# Substitutions in a nanobody against an archaeal HTH arsR-type protein

The target was an HTH arsR-type domain-containing protein from Archaea.

Target sequence: MDQESIFIEVFGNNPVMKVLDFLITYQSYDYPLTEIAKNSEVSYSTLQTFWNNLEKNKIVIKTRRIGKSDMYKLNTTNPAVKQLIKLDWNLIKGTELESAI

Starting nanobody, numbered sequentially rather than by an antibody scheme: QVQLQESGGGLVQAGGSLRLSCAASGRTSRINAVGWYRQAPGKEREFVATILWGEYHLYADSVKGRFTISRDNAKNTVYLQMNSLKPEDTAVYYCAAATRRSSSRSSSAESYDYWGQGTQVTVSS

The predicted pose of the binder on its target:
């Protein structure tokens, strides 16, 4: 049985953190909102309650449109996003220090 | 499904170098980490190195300063450059890919859900 990520463990199991955890983990690719919601285990309607704030604040960006679907990813050029990713890495690295024997 | 194929193993004298390759194919879009593990005869499989998000590296203490993990995203290939090899580095080396969210221990074998077949590295004294 898989454990929750350290990011979720530290910041909480709530919709915004679950979406950020997904976007950080899979930052190499873009996704439509339906896939972001599905893979984050958040309802699409819940995602819509905060997505515009993430986009307005340049945390996420639209990369392209495929058919009727806009594609989005984490905006890794944003300094705030870079620090968020680094924070997650430092949390992960901290667990490795405890596991290293 | 993800398939991993190691290559680059072989026989080398102590102090020598080898570069292992791990080529990934299949549904590679969900790979968030690639790691290397090794297993010597009669011993448990042990963590060697991992690369997370194509950028962040972690190494076992026994290989720090001698081994370097890197990734060529264009070729879906991860490398392990092994320098200053010692007889105790003799093992079967496995690459592994994580496609699930990280656990609290990214060096843990449980974090990796796809594994290669292994490549033998033998370091003679």
């Amino acid at each position: 049985m898989d454990q929750e990520s350290i990011f979720i463990e530290v910041f909480g199991n709530n919709p915004v953190m679950k979406v950020l955890d997904f976007l950080i983990t899979y930052q190499s690719y873009d996704y439509p909102l339906t896939e972001i919601a599905k893979n984050s285990e958040v309802s699409y309607s819940t995602l819509q309650t905060f997505w515009n704030n993430l986009e307005k604040n340049k945390i996420v960006i639209k990369t392209r449109r495929i058919g009727k679907s806009d594609m989005y990813k984490l905006n890794t050029t944003n300094p705030a996003v870079k620090q968020l990713i680094k924070l997650d890495w430092n949390l992960i690295k901290g667990t490795e220090l405890e596991s290293a024997i | 499904q993800v398939q991993l194929q190691e290559s680059g193993g072989g026989l080398v004298q102590a102090g020598g170098s080898l570069r292992l390759s791990c080529a990934a194919s299949g549904r590679t879009s969900r790979i968030n980490a690639v790691g290397w593990y090794r297993q010597a005869p009669g011993k448990e499989r042990e963590f060697v190195a991992t690369i997370l998000w194509g950028e962040y590296h972690l190494y076992a203490d026994s290989v720090k300063g001698r081994f370097t993990i890197s990734r060529d995203n264009a070729k879906n290939t991860v490398y392990l450059q092994m320098n200053s090899l010692k007889p105790e580095d003799t093992a079967v080396y496995y690459c592994a890919a994580a496609t699930r969210r990280s656990s609290s221990r990214s060096s843990s074998a449980e974090s990796y859900d796809y594994w290669g077949q292994g490549t033998q590295v033998t370091v003679s004294s």

Every structure and every effect on binding described here came from computation, not from an experiment.

## Trial 1: p.Arg30Lys

With p.Arg30Lys, predicted binding went down sharply. In the starting design, Arg30 in the binder's CDR1 loop lay against target Tyr26 and hydrogen-bonded to target Asn39. With lysine, the binder could not be placed reliably. Both residues are positive, so what mattered was probably arginine's reach and its flat, hydrogen-bonding guanidinium group. The starting nanobody remained the working design.

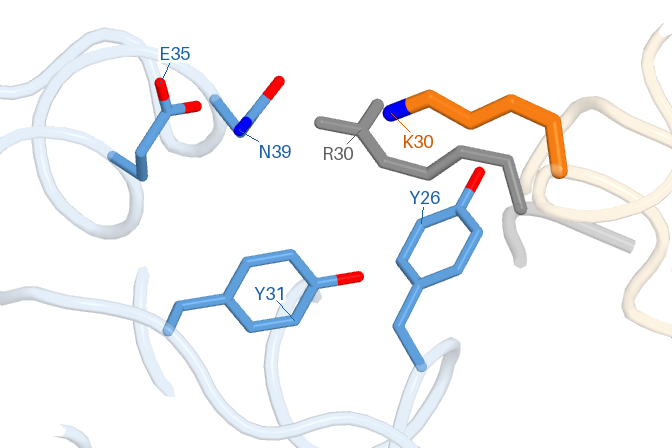
The p.Arg30Lys site, with the old side chain in gray, the new one in orange, and target Tyr26, Tyr31, Glu35 and Asn39 in blue. Throughout, dashed lines are the polar contacts of just the one model drawn; some don't hold up in repeat predictions, and the text doesn't count them.

## Trial 2: p.Asn32Phe

Introducing p.Asn32Phe into CDR1 raised the binder's predicted affinity. Asparagine had rested against target Thr25, whereas phenylalanine reached both Thr25 and Tyr26. Elsewhere, binder Trp53 gained a hydrogen bond to the backbone of target Ile24, and binder Leu58 met target Trp89. The larger, nonpolar ring may have covered this patch more fully and helped seat CDR2. Phe32 was carried forward.

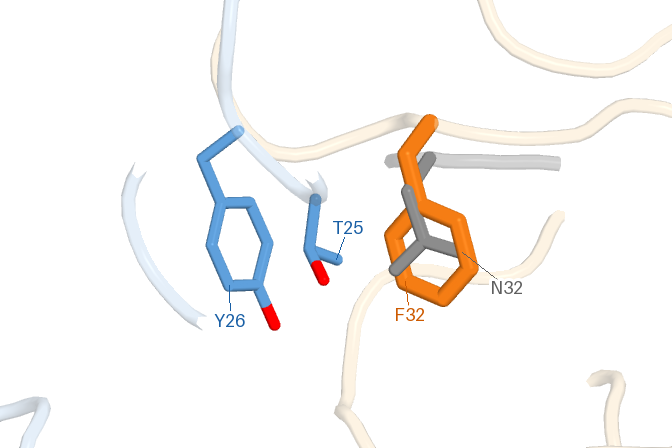
The p.Asn32Phe substitution beside target Thr25 and Tyr26.

## Trial 3: p.Arg101Lys

When p.Arg101Lys was introduced into CDR3, binding was predicted to weaken. Arginine had formed a salt bridge with target Asp21, contacted Phe22, Thr25 and Tyr26, and made hydrogen bonds with Tyr26 and the Asn39 backbone. Lysine paired with target Asp21 and Asp88 and lay against Ser5, Thr25 and Ile92, but lost those hydrogen bonds and aromatic neighbours.

New polar contacts from binder Arg100 and Ser103 to the target's N-terminus did not compensate. Positive charge suited this acidic spot, but arginine's broader end group apparently offered something more. Arg101 stayed.

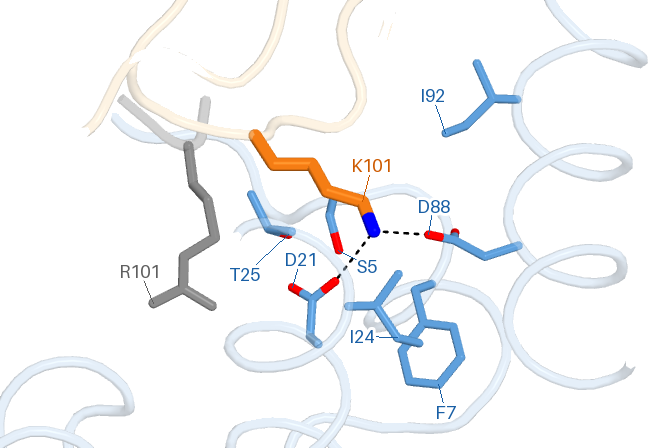
The p.Arg101Lys substitution among target Ser5, Asp21, Thr25, Asp88 and Ile92.

## Trial 4: p.Leu58Phe

Carrying p.Leu58Phe, the binder was greatly impaired in predicted binding relative to the working design. Leu58, in CDR2, had nestled against Trp89, Lys93 and Glu96 of the target. The variant gave no dependable bound arrangement, so its contacts could not be read. A rigid ring may have fitted this helical surface less well than a branched chain. Leucine was retained.

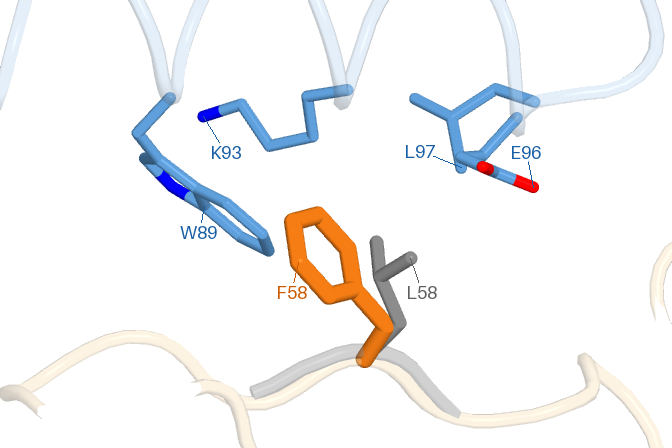
The p.Leu58Phe variant laid onto the earlier design's pose, with target Trp89, Lys93, Glu96 and Leu97.

## Trial 5: p.Arg105His

Modelled binding fell steeply with p.Arg105His. The CDR3 arginine had leaned on target Glu96, and with histidine the binder's placement became uncertain. Histidine is shorter, stiffer and mostly neutral, but the modest contact made by arginine did not explain so large a loss. The substitution was dropped.

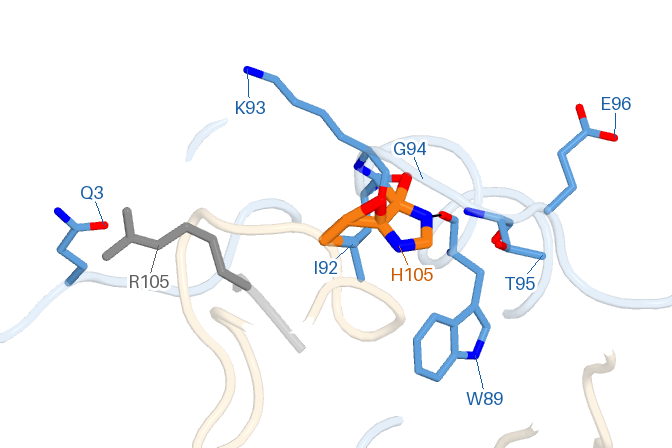
The p.Arg105His site with target residues including Gln3, Ile92, Thr95 and Glu96.

## Trial 6: p.Ser104Tyr

Putting p.Ser104Tyr into the binder increased its computed affinity. This CDR3 serine had only grazed target Ser5, Ile6 and Thr95, while tyrosine settled against target Ile92. The gain plausibly came from covering a hydrophobic side chain that serine was too small to reach. Tyr104 joined Phe32 in the working design.

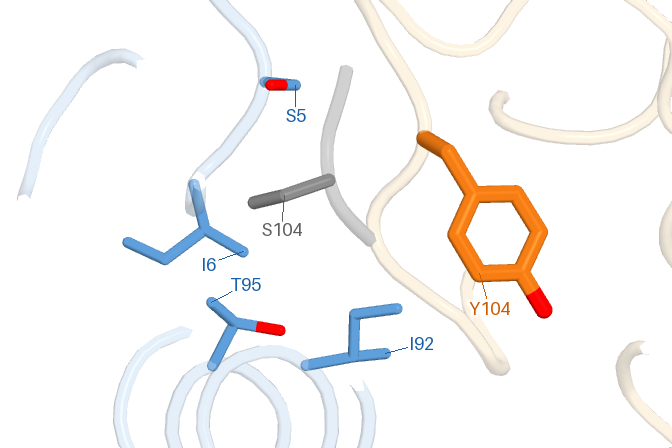
The p.Ser104Tyr substitution near target Ser5, Ile6, Ile92 and Thr95.

## Trial 7: p.Phe32Tyr

Once p.Phe32Tyr was introduced, binding was expected to be much weaker. Tyrosine kept the CDR1 contact with target Thr25 but lost the one with Tyr26. The only chemical difference was a hydroxyl, which may have lacked room or a hydrogen-bonding partner and so displaced the ring. Together with the earlier move away from asparagine, this suggested a preference for a nonpolar side chain. Phe32 was kept.

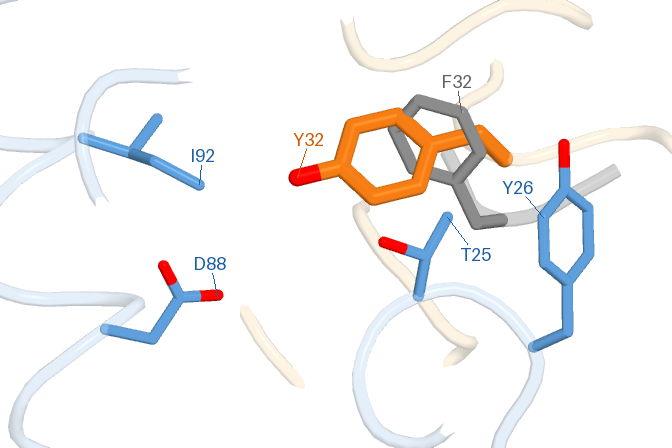
The p.Phe32Tyr substitution with target Thr25, Tyr26, Asp88 and Ile92.

## Trial 8: p.Ser107Ala

Bearing p.Ser107Ala, the binder was predicted to bind less well than the working design. Ser107, in CDR3, had hydrogen-bonded to target Glu96 through both its backbone and its hydroxyl. Alanine preserved only the backbone bond. Losing a donor to the carboxylate was the likely cost, and a new bond from binder Arg105 to the backbone of target Glu4 did not offset it. Serine stayed.

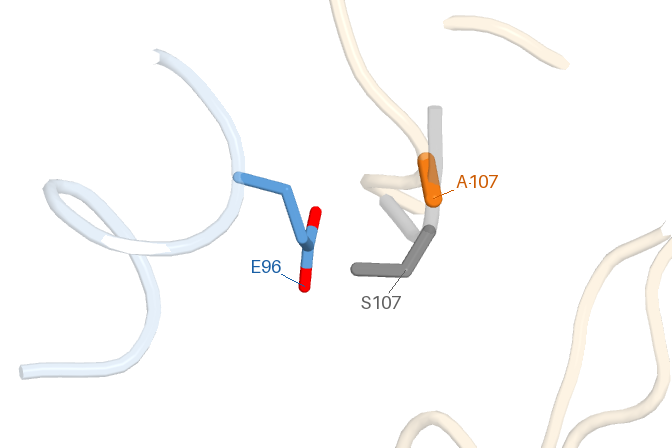
The p.Ser107Ala substitution next to target Glu96.

## Trial 9: p.Tyr56Arg

With p.Tyr56Arg, computed binding dropped a long way. The CDR2 tyrosine had lain across Ile85, Lys86 and Trp89 of the target, and the arginine variant yielded no trustworthy complex. An aromatic ring suits such a largely hydrophobic surface, whereas arginine would probably have brought an unwelcome positive charge near target Lys86. The working design kept Tyr56.

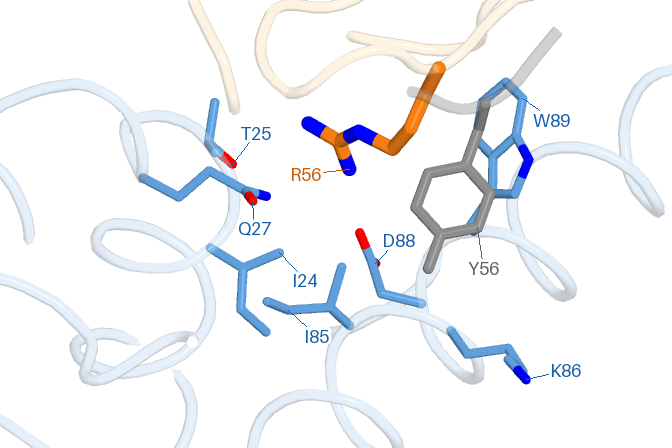
The p.Tyr56Arg site with target residues including Ile85, Lys86, Asp88 and Trp89.

## Trial 10: p.Arg105Ser

Introducing p.Arg105Ser left predicted affinity about where it was. In the working design, which now carried Tyr104, Arg105 formed a salt bridge with target Glu9 and touched Thr95. Serine exchanged these for a hydrogen bond to target Glu96, apparently an even trade.

The position therefore did not seem to need a positive charge. The earlier loss with histidine may have reflected its ring, or the different loop in which it was tried. With nothing gained, Arg105 remained.

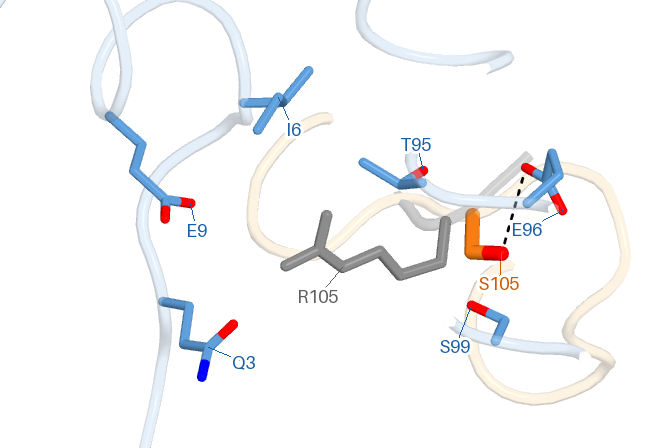
The p.Arg105Ser site with target residues including Glu9, Thr95 and Glu96.

## Trial 11: p.Ser106Leu

When p.Ser106Leu was introduced into CDR3, binding was predicted to improve. Serine had touched and hydrogen-bonded to target Glu96. Leucine bonded to that glutamate through its backbone and set its side chain against target Ile92.

Binder Ser103 and Arg105 picked up contacts with target Gln3 and Glu96, respectively, while binder Tyr56 left target Lys86 and binder Tyr104 left target Ile92. Leucine thus appeared to take over the covering of Ile92, perhaps with a closer hydrophobic fit. Leu106 entered the working design.

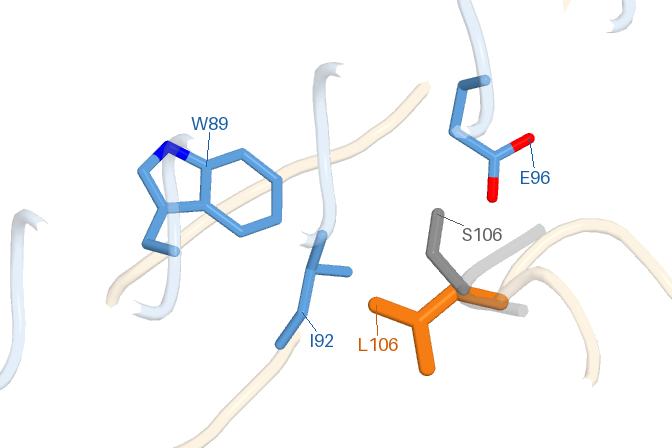
The p.Ser106Leu substitution beside target Trp89, Ile92 and Glu96.

## Trial 12: p.Ser102Asn

Carrying p.Ser102Asn, the binder was essentially unchanged in modelled binding. The CDR3 serine had only brushed target Gln3, Glu4 and Ser5, and asparagine made just a glancing contact with Gln3. Neither small polar residue seemed to contribute much at this edge of the interface. Ser102 was left in place.

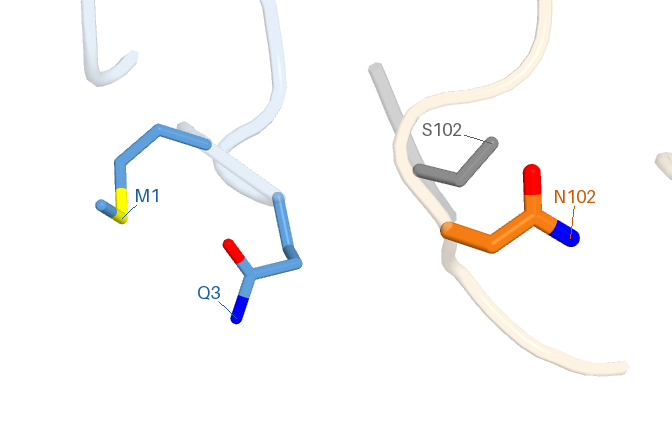
The p.Ser102Asn substitution near target Met1 and Gln3.

## Trial 13: p.Ser29His

Predicted binding stayed roughly level with p.Ser29His. Serine and histidine both rested against target Tyr29 from this CDR1 position. The imidazole ring found no additional partner, which may be why its extra size brought no benefit. The binder kept Ser29.

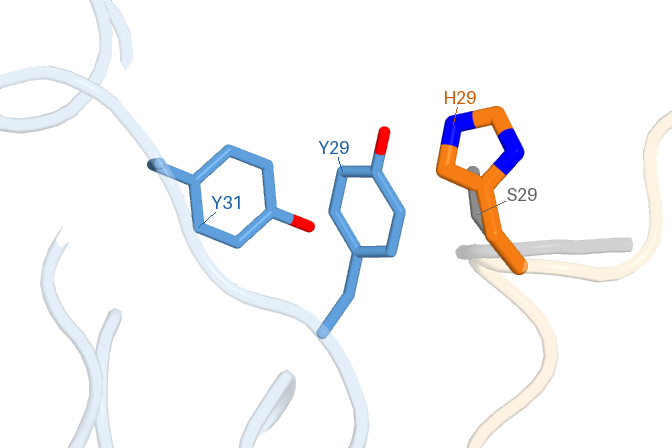
The p.Ser29His substitution alongside target Tyr29 and Tyr31.

## Trial 14: p.Tyr104His

Introducing p.Tyr104His kept computed affinity about the same. Since the arrival of Leu106, binder Tyr104 had had no consistent contact with the target, and histidine merely skimmed target Gln3. Binder Trp53 lost its hydrogen bond to the backbone of target Ile24, without an evident cost. A residue that had helped earlier had seemingly become replaceable once a neighbour took over its contact. Tyr104 stayed, as histidine offered no advantage.

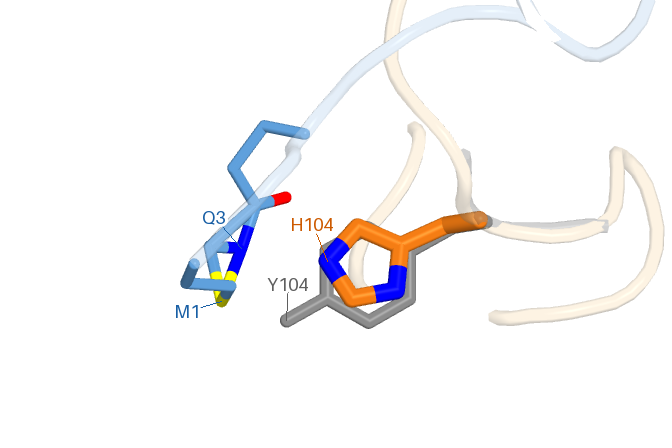
The p.Tyr104His substitution with target Met1 and Gln3.

## Trial 15: p.Ser107His

With p.Ser107His in place, binding was expected to weaken. Like serine, histidine hydrogen-bonded to target Glu96 through both backbone and side chain, and it also pressed against that residue. The contacts alone did not explain the loss. Read alongside the alanine result, it suggested that this position needed both a hydrogen-bonding group and a small size. Ser107 was retained.

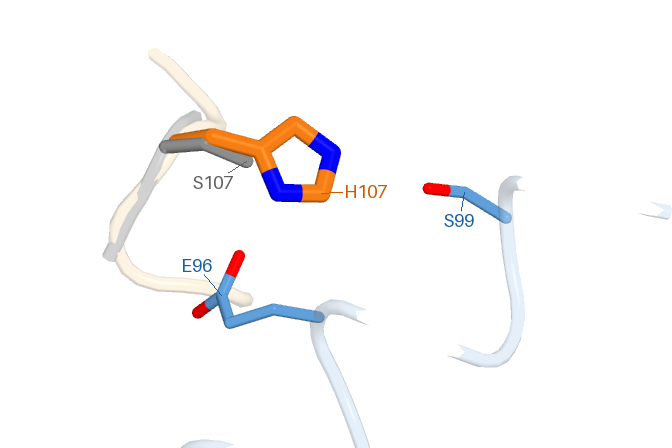
The p.Ser107His substitution near target Glu96 and Ser99.

## Trial 16: p.Arg100Pro

The binder carrying p.Arg100Pro was severely impaired in predicted binding. Both arginine and proline made only faint contact with target Tyr26, so the cause was not visible at the interface. Proline restricts the backbone and removes an amide hydrogen, and it may have disturbed CDR3 between Thr99 and Arg101, both of which engaged the target. Arg100 stayed.

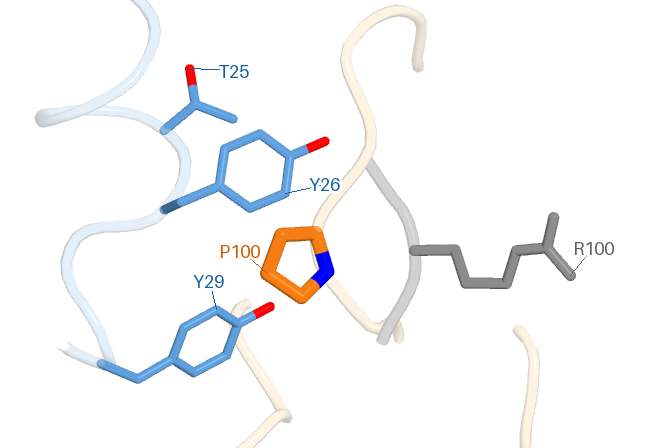
The p.Arg100Pro site, with the old binder laid onto the new pose, beside target Thr25, Tyr26 and Tyr29.

## Trial 17: p.Leu58Phe

With p.Leu58Phe, now tried on a design containing Tyr104 and Leu106, predicted binding went down. The loss was smaller than in trial 4, and this time the complex could be modelled. Leucine and phenylalanine both lay against target Glu96, so the contacts gave no clear reason. Losses in both backgrounds nevertheless suggested that leucine's shape fitted better, and it was kept.

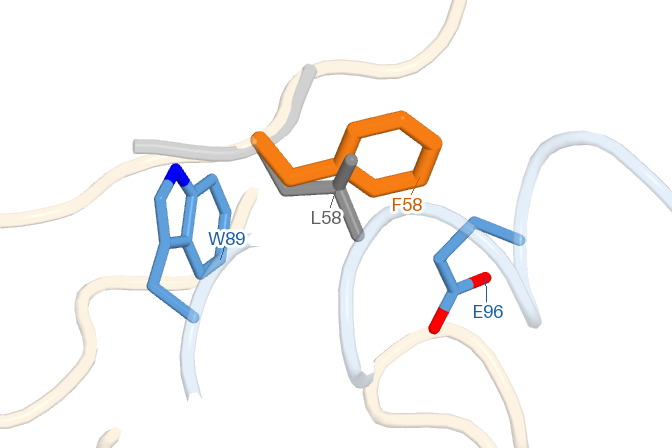
The p.Leu58Phe substitution beside target Trp89 and Glu96.

## The resulting design

The best design overall carried p.Asn32Phe + p.Ser104Tyr + p.Ser106Leu. It was predicted to bind far better than the starting nanobody, and its interface was modelled with confidence.

Final sequence: QVQLQESGGGLVQAGGSLRLSCAASGRTSRIFAVGWYRQAPGKEREFVATILWGEYHLYADSVKGRFTISRDNAKNTVYLQMNSLKPEDTAVYYCAAATRRSSYRLSSAESYDYWGQGTQVTVSS

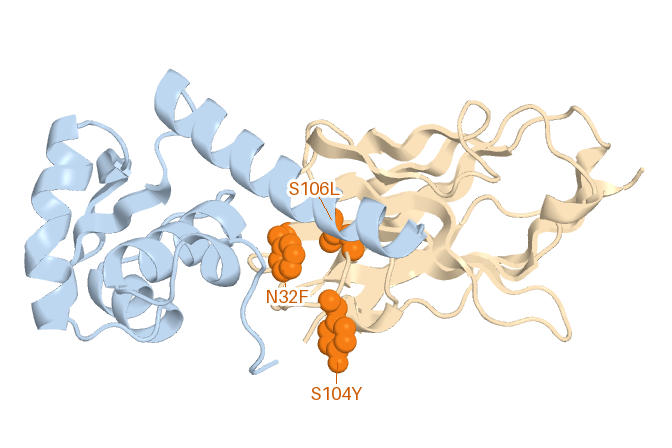
The whole final complex, with the target in pale blue, the binder in pale orange and the side chains that differ from the start as orange spheres.

## What this target wants from a binder

The predictions favored nonpolar cover for the target's Ile24 to Tyr26 stretch and for the helix face bearing Ile85, Trp89 and Ile92. Binder Trp53 spanned both and hydrogen-bonded to the target backbone, and binder Leu52 met target Trp89, although neither position was varied. Among the residues tried, the preferred ones were phenylalanine at binder position 32, tyrosine at 56, and leucine at 58 and 106.

For polar contacts, the predictions favored arginine at binder position 30, facing target Tyr26 and Asn39, and at 101, facing target Asp21 and Asp88. At binder position 107 they favored serine, a small hydrogen-bond donor for target Glu96. Binder positions 29 and 102 tolerated the alternatives tried, as did 104 once Leu106 was present.

Seemingly conservative swaps were among those to avoid: lysine at binder position 30 or 101, tyrosine at 32, phenylalanine at 58 and alanine at 107 all lowered predicted binding. So did arginine at 56, proline at 100 and histidine at 105 or 107. Matching charge or hydrophobicity alone was not enough, and the predictions appeared to reward the particular shape and hydrogen-bonding groups of each side chain.